# A minibinder against a fibronectin type III-like domain

The target is a fibronectin type III-like domain from a Bacteroidota protein. Its site combines an exposed strand edge, a hydrophobic face beside that edge and a cluster of acidic side chains at one end. All structures and binding outcomes here are computed, and none has been measured.

Target sequence: MSFKIDIKNTGNIDADEVAQVYVKYPSLDRMPLKELKGFERKTIRKGDTQTFEFKIPLEELMKWDLKANKFMLYKGEYRIFIGGNSDDEQLTAEFQIK

Starting binder, 83 residues: QVIRAAFVRYEPDDDSEASRALFLAFLRIAIRSLRRNPELADEADRYARSYARGFRRNRDNPEARALLRRLRRVARRLERARQ

The binder's first strand pairs with the target's edge strand, while its positions 2 and 4 point toward the acidic cluster around target E17, D88 and E89. Helix 1 covers the hydrophobic face, including target F3, I80, L91 and F95. Helix 2 lies near target D6, K8 and T10. Each round edits the binder and is compared with the parent, the best design up to that point.

## The strand edge and helix 2

Round 1 makes F7W+R9Y+L40M, and predicted binding is unchanged, so the parent stays. Binder W7 and Y9 preserve the backbone hydrogen bonds to target D6 and K4, and M40 meets target K8 as the leucine did. Removing binder R9 ends both a salt bridge to target D6 and a like-charge approach to target K4. These effects may offset each other, especially as binder R46 now pairs with target D6.

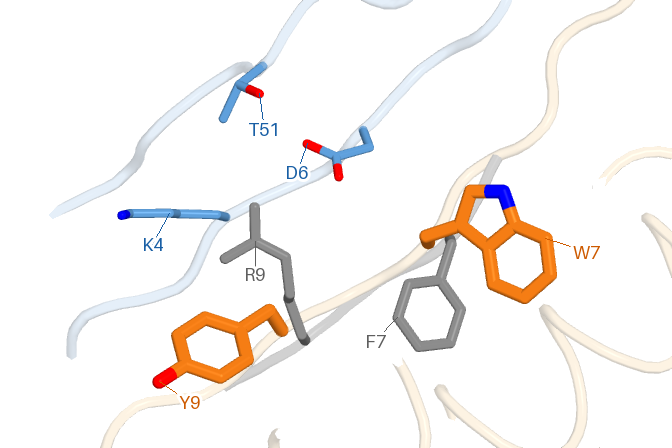
R9Y and F7W near target K4, D6 and T51, with old side chains gray, new ones orange and target residues blue. Dashes in these pictures mark polar contacts in a single prediction; the text follows the consensus of the predictions, so the two can differ.

Round 2 tries E43W in helix 2, which ranks far better and becomes the parent. The glutamate only grazes target T49, and the tryptophan holds no stable contact, so direct packing does not explain the gain. Removing a negative charge near target D6 might help, or the effect may be indirect: binder E17 now reaches target I97 and K98.

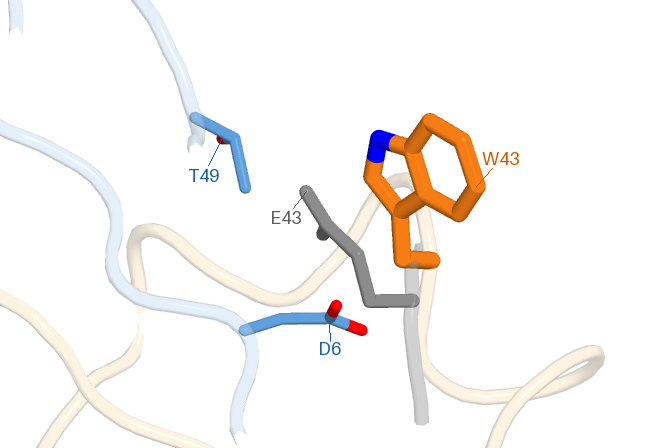
E43W with target D6 and T49.

Round 3, R4E+F26M+Y47F, scores far below the parent. Binder R4 lies against target I7 and forms a salt bridge with target E17; glutamate loses both and brings a negative charge toward the acidic cluster. Binder F47 lacks the hydroxyl with which tyrosine bonds to target D6, while M26 keeps the same hydrophobic partners. The charge reversal and the missing hydroxyl are both plausible causes.

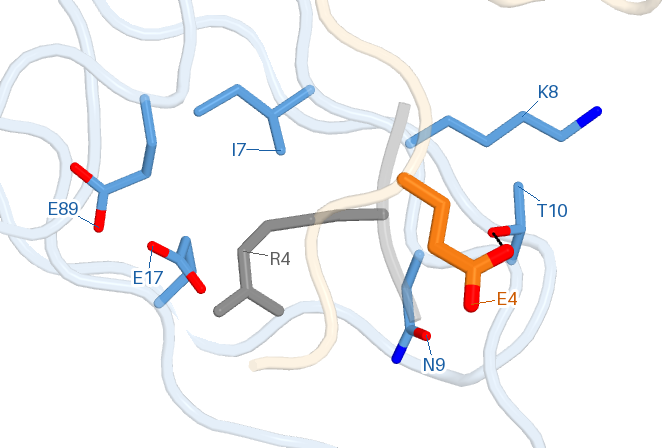
R4E with target I7, K8, T10, E17 and E89.

## The first strand and helix 1

In round 4, I3R+L22I+I29L improves predicted binding and is carried forward. Binder R3 extends the backbone pairing from target T10 to G11 and rests against T10, and binder Q1 gains backbone hydrogen bonds to target N12. In helix 1, I22 gives up target I80, and L29 keeps L91 but loses T92 and A93. The longer pairing may account for the gain, though no edit is isolated.

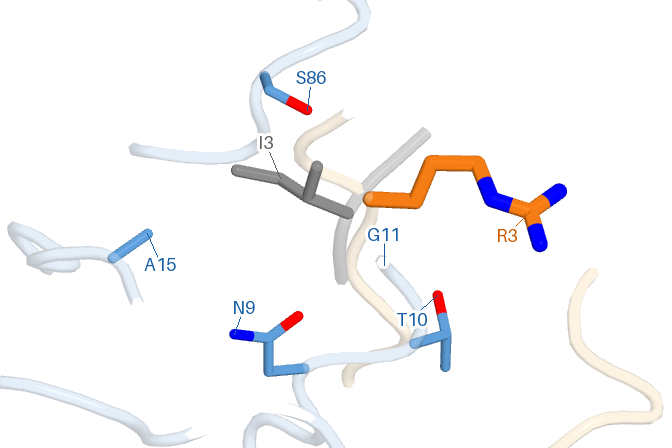
I3R with target N9, T10, G11 and A15.

Round 5, F7V+V8P+D13E, underperforms the parent in silico. Binder V7 still pairs with the backbone of target D6, but P8 loses the valine's fit against target F3 and I5. Loop residue E13 reaches further than aspartate, touching target M1 and bonding to the backbone of target S2. Those added contacts do not rescue the combination.

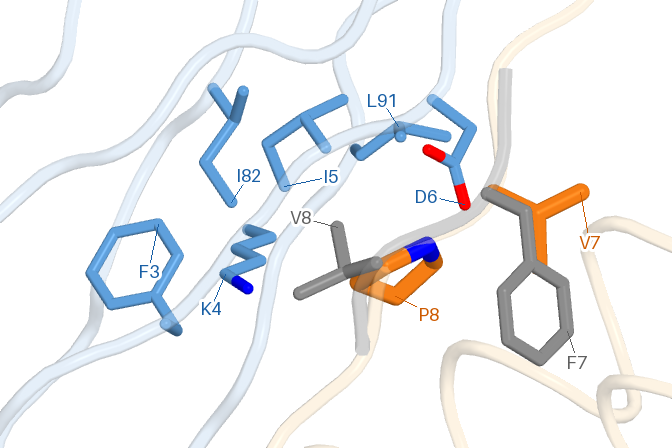
V8P and F7V with target F3, K4, I5 and D6.

Round 6 brings D13N+A25L+Y47L and ranks far worse. The model cannot place the binder reliably, so there are no new contacts to read. In the parent, binder D13 is peripheral, A25 sits against target A93, E94 and F95, and Y47 bonds to target D6. Leucine may crowd position 25, and it cannot supply that bond at position 47.

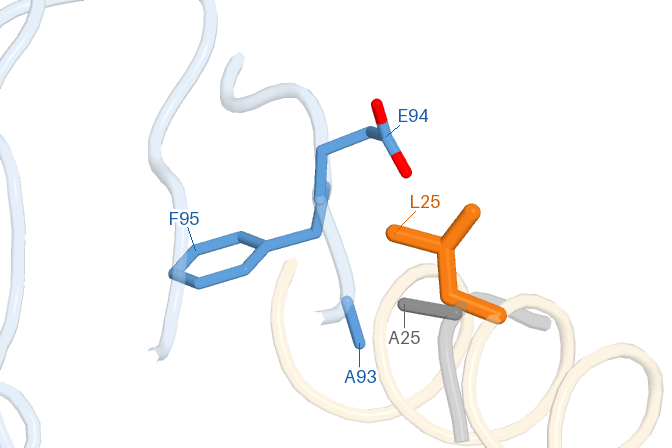
A25L with target A93, E94 and F95.

## Helix 2 and the middle of the strand

Round 7 tests L40F alone, and predicted binding is sharply reduced. Binder L40 has no lasting target contact in the parent, whereas the phenylalanine presses against target D6. Binder E39 loses its hydrogen bond to target K8, and binder R4 its bond to target T10. A rigid ring may disturb how helix 2 sits beside the strand, where the flexible methionine of round 1 appears tolerated.

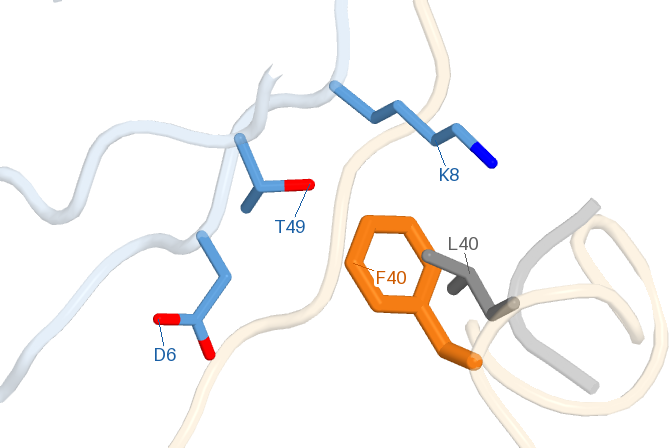
L40F with target D6, K8 and T49.

Round 8, V8P+E39A+W43E, is predicted to be neutral, and the parent is kept. Binder P8 again makes only glancing contact. Binder A39 retains the contacts with target K8 and T10, so these do not require glutamate, and the restored binder E43 forms a salt bridge with target K8. The edits may compensate for one another, but tryptophan at 43 is evidently dispensable in this combination.

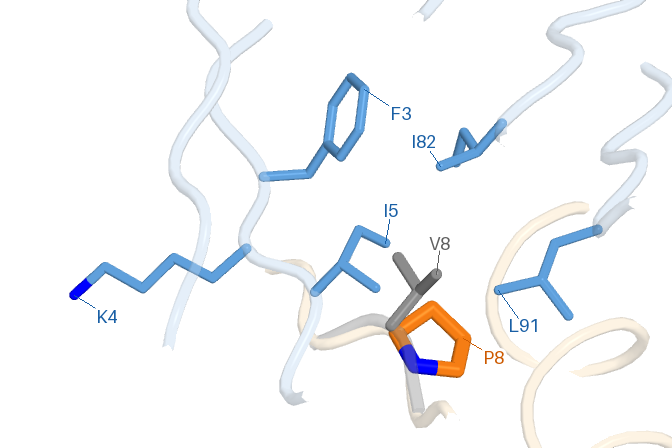
V8P with target F3, K4, I5, I82 and L91.

Round 9 isolates F7V, which ranks worse. The backbone pairing of binder position 7 with target D6 survives, although binder R4 loses a hydrogen bond to target T10. Contacts at the edited position do not explain the drop; the ring may support the binder's own structure. This edit could account for round 5 without any cost from the proline.

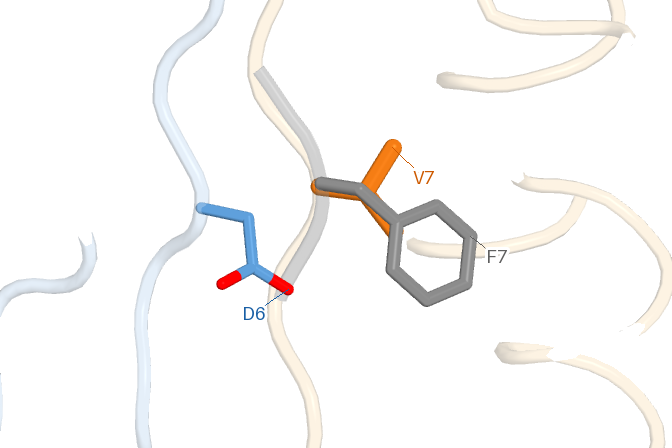
F7V with target D6.

In round 10, A5F+A6K+Y10F is predicted to be deleterious. Binder F5 keeps its pairing with target K8 and adds contact with T10. Binder K6, replacing an alanine that only brushes the target, lies along target I7, forms a salt bridge with D88 and bonds to the backbone of E89. Binder F10 keeps the tyrosine's partners. However, binder E39 loses target K8 and T10, and binder Y47 loosens against target D6, suggesting that the added bulk displaces helix 2.

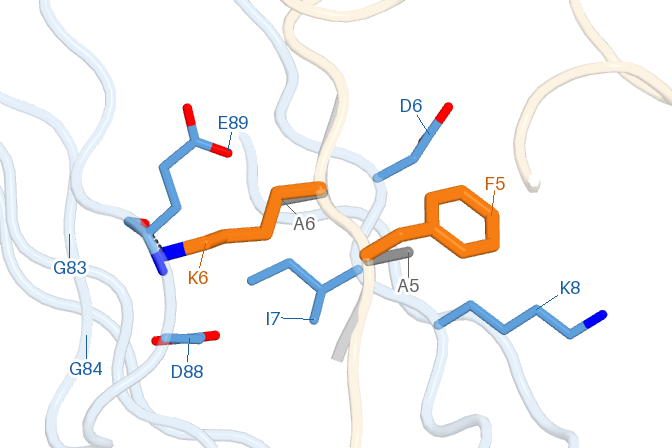
A6K and A5F with target D6, I7, K8, D88 and E89.

## The hydrophobic face and its margins

Round 11, Q1R+A25D+E39Q, scores far below the parent. Binder R1 no longer pairs with target N12, while Q39 behaves like the glutamate it replaces. Binder D25 loses target A93 and places a carboxylate against target E94 and F95, and nearby binder L29 shifts from target L91 to A93. An acid beside another acid and an aromatic ring is a likely cost, though the loosened terminus may contribute.

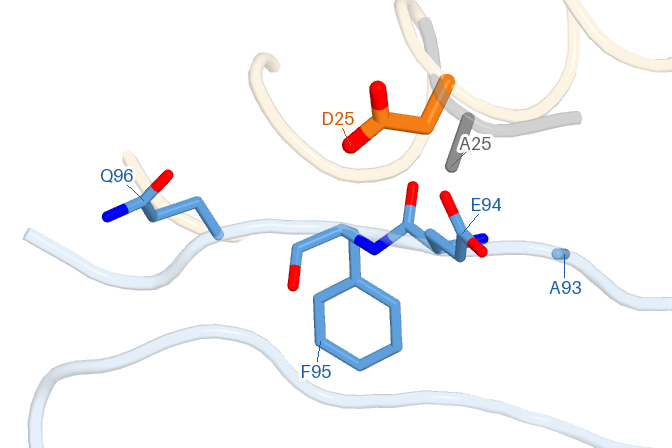
A25D with target A93, E94, F95 and Q96.

With V8E in round 12, predicted binding falls steeply. Binder V8 nestles against target F3 and I5, whereas glutamate only skims target K4, I5, I82 and L91. Binder Q1 also loses target N12. Proline makes little contact here too, yet is tolerated in round 8, so the penalty probably comes from putting a charge in nonpolar surroundings more than from lost packing.

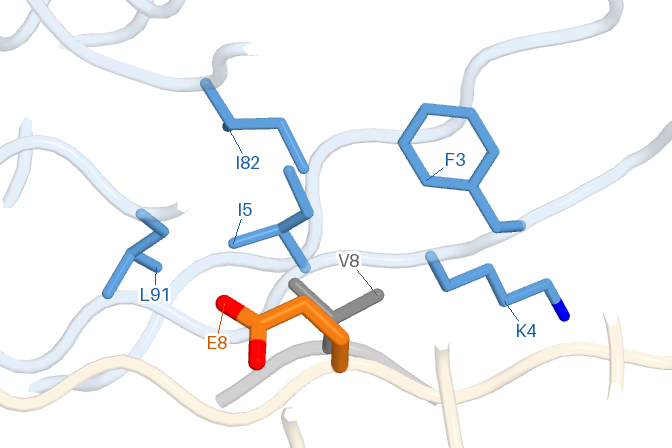
V8E with target F3, K4, I5, I82 and L91.

Round 13, V2R+D13E+A18E, outperforms the parent in silico and replaces it. Binder R2 keeps the valine's contact with target A15 and trades I13 for salt bridges to target E17 and D88. Binder R4 now also engages target D88 and the backbone of V18. Binder E13 reaches target M1 and S2, and E18 in helix 1 extends to target L58 and I97. Charge complementarity is an appealing explanation, but all three edits add contacts.

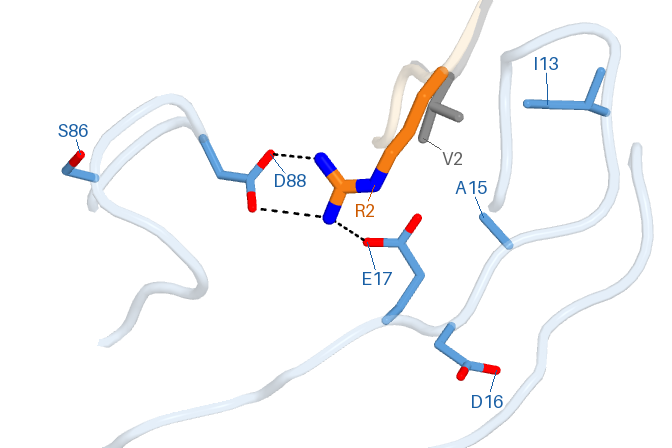
V2R with target I13, A15, E17 and D88.

Round 14 combines F7Y+A25H+L29F and ranks far worse than this new parent. Binder Y7 retains the strand pairing, H25 exchanges target A93 for a hydrogen bond to the backbone of E94, and F29 spreads over target L91, T92 and A93. Meanwhile, binder R2 and R4 both lose target D88. Larger residues on helix 1 may shift the binder; every replacement of binder A25 accompanies a large drop, though always with other edits.

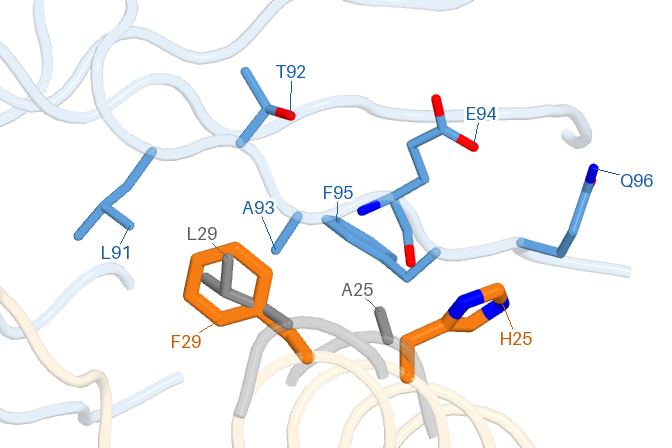
A25H and L29F with target L91, T92, A93, E94 and F95.

## The binder's N-terminal end and strand flanks

Round 15 makes R3Y, with predicted binding unchanged and the parent retained. Binder Y3 keeps the backbone hydrogen bonds to target T10 and G11 but not the arginine's close packing against T10. Binder Q1 also lets go of target N12. Position 3 therefore seems to work mainly through its backbone, and the terminal pairing appears expendable.

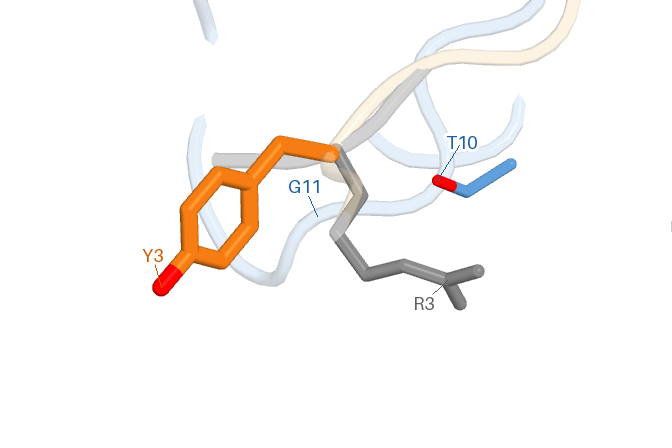
R3Y with target T10 and G11.

Round 16, R2E+R4Y+F7Q, is predicted to be strongly deleterious. Binder E2 touches target I13 and A15, and Y4 lies against target I7, N9 and E17, but the salt bridges to target E17 and D88 are gone. Binder Q7 keeps its backbone pairing without the ring. Replacing two positive charges with an acid and a neutral residue probably suits the acidic cluster poorly, and position 7 may add to the loss.

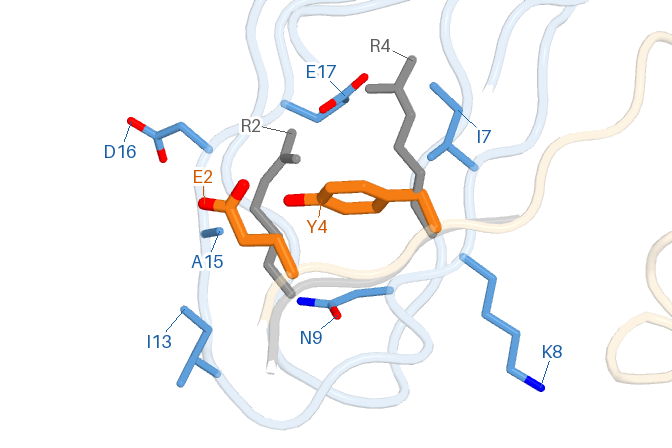
R4Y and R2E with target I7, N9, I13, A15 and E17.

R2N alone, in round 17, scores far below the parent. The short, neutral asparagine only brushes target I13, A15 and E17, giving up the arginine's packing and its salt bridges to target E17 and D88. Binder Q1 loses target N12 as well, but that happens without penalty in round 15. This is the clearest evidence that binder R2 matters, probably through both reach and charge.

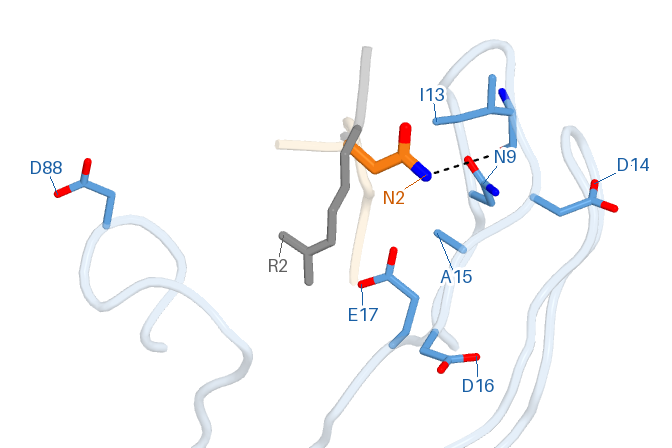
R2N with target I13, A15, E17 and D88.

Round 18, R3I+F26V+N37Q, reduces predicted binding. Binder I3 keeps the backbone bonds to target T10 and G11, and loop position 37 stays marginal. Binder V26 still touches target F3 but cannot reach I80 or A93 as phenylalanine does, and binder R2 loses target D88. Since position 3 accepts tyrosine, underfilling the hydrophobic face is a reasonable suspect.

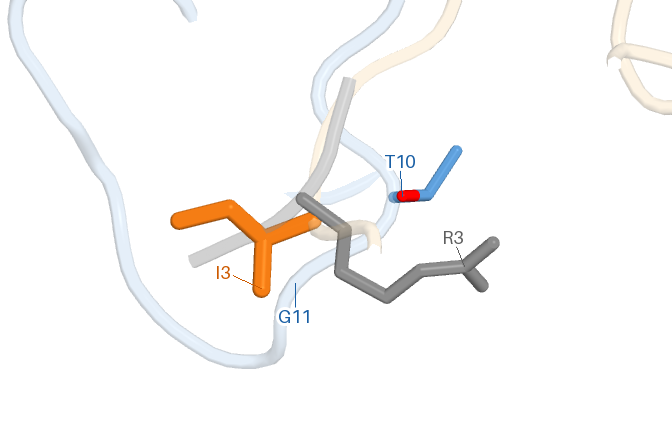
R3I with target T10 and G11.

Round 19, Q1H+Y10L+F26W, ranks far worse. Binder H1 loses the pairing with target N12, and L10 keeps target M1 and F3 but not S2. Binder W26 adds target I82 to the phenylalanine's partners, yet binder R2 loses its salt bridges to target E17 and D88. The larger ring may change how the binder sits, though the edits cannot be separated.

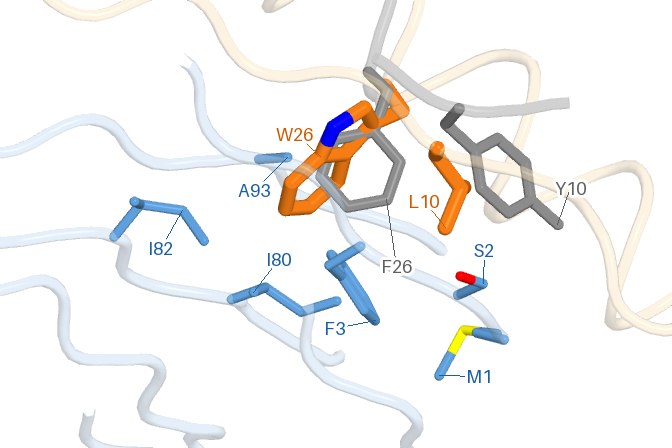
F26W and Y10L with target M1, S2, F3, I80, I82 and A93.

## The whole interface

The best design is the one from round 13, carrying V2R+I3R+D13E+A18E+L22I+I29L+E43W. It ranks far better than the start, and its interface is predicted with confidence.

Final binder: QRRRAAFVRYEPEDDSEESRAIFLAFLRLAIRSLRRNPELADWADRYARSYARGFRRNRDNPEARALLRRLRRVARRLERARQ

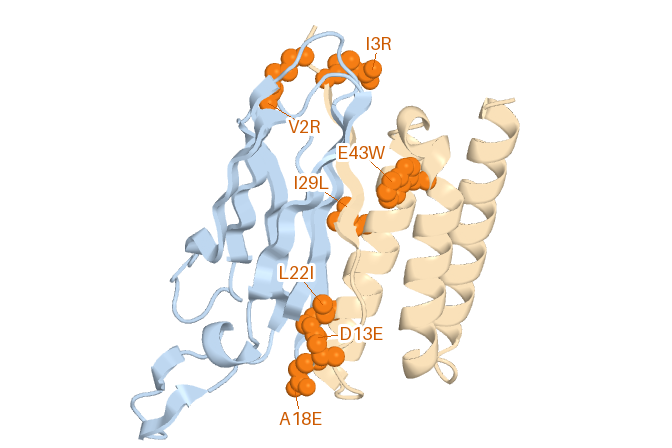
The final complex, with the target pale blue, the binder pale orange and side chains that differ from the start as orange spheres.

The predictions favor a binder strand paired along the target's edge from K4 to G11, with long positive side chains facing target E17 and D88. Arginine at binder position 2 has direct support, and arginine at 4 has support from combined edits. Binder position 3 accepts arginine or tyrosine. Position 7 prefers phenylalanine to valine, with tryptophan apparently tolerated, and position 8 suits a small nonpolar residue.

On the hydrophobic face, the favored design has binder Y10 against target M1 and F3, I22 against M1 and F95, F26 against F3, I80 and A93, and L29 against L91, with a small alanine at 25. In helix 2, binder Y47 offers its hydroxyl to target D6. These preferences rest on contacts and combined edits, so they are less certain. Binder W43 brings a large predicted gain when introduced, but has no clear contact to copy.

The predictions argue against an acid at binder position 8, a short polar residue at 2 and phenylalanine at 40. More tentatively, they disfavor acids at 2 and 4, larger or charged residues at 25, and either valine or tryptophan at 26. Extra local contacts repeatedly accompany a worse rank when the salt bridges or helix 2 contacts are lost elsewhere.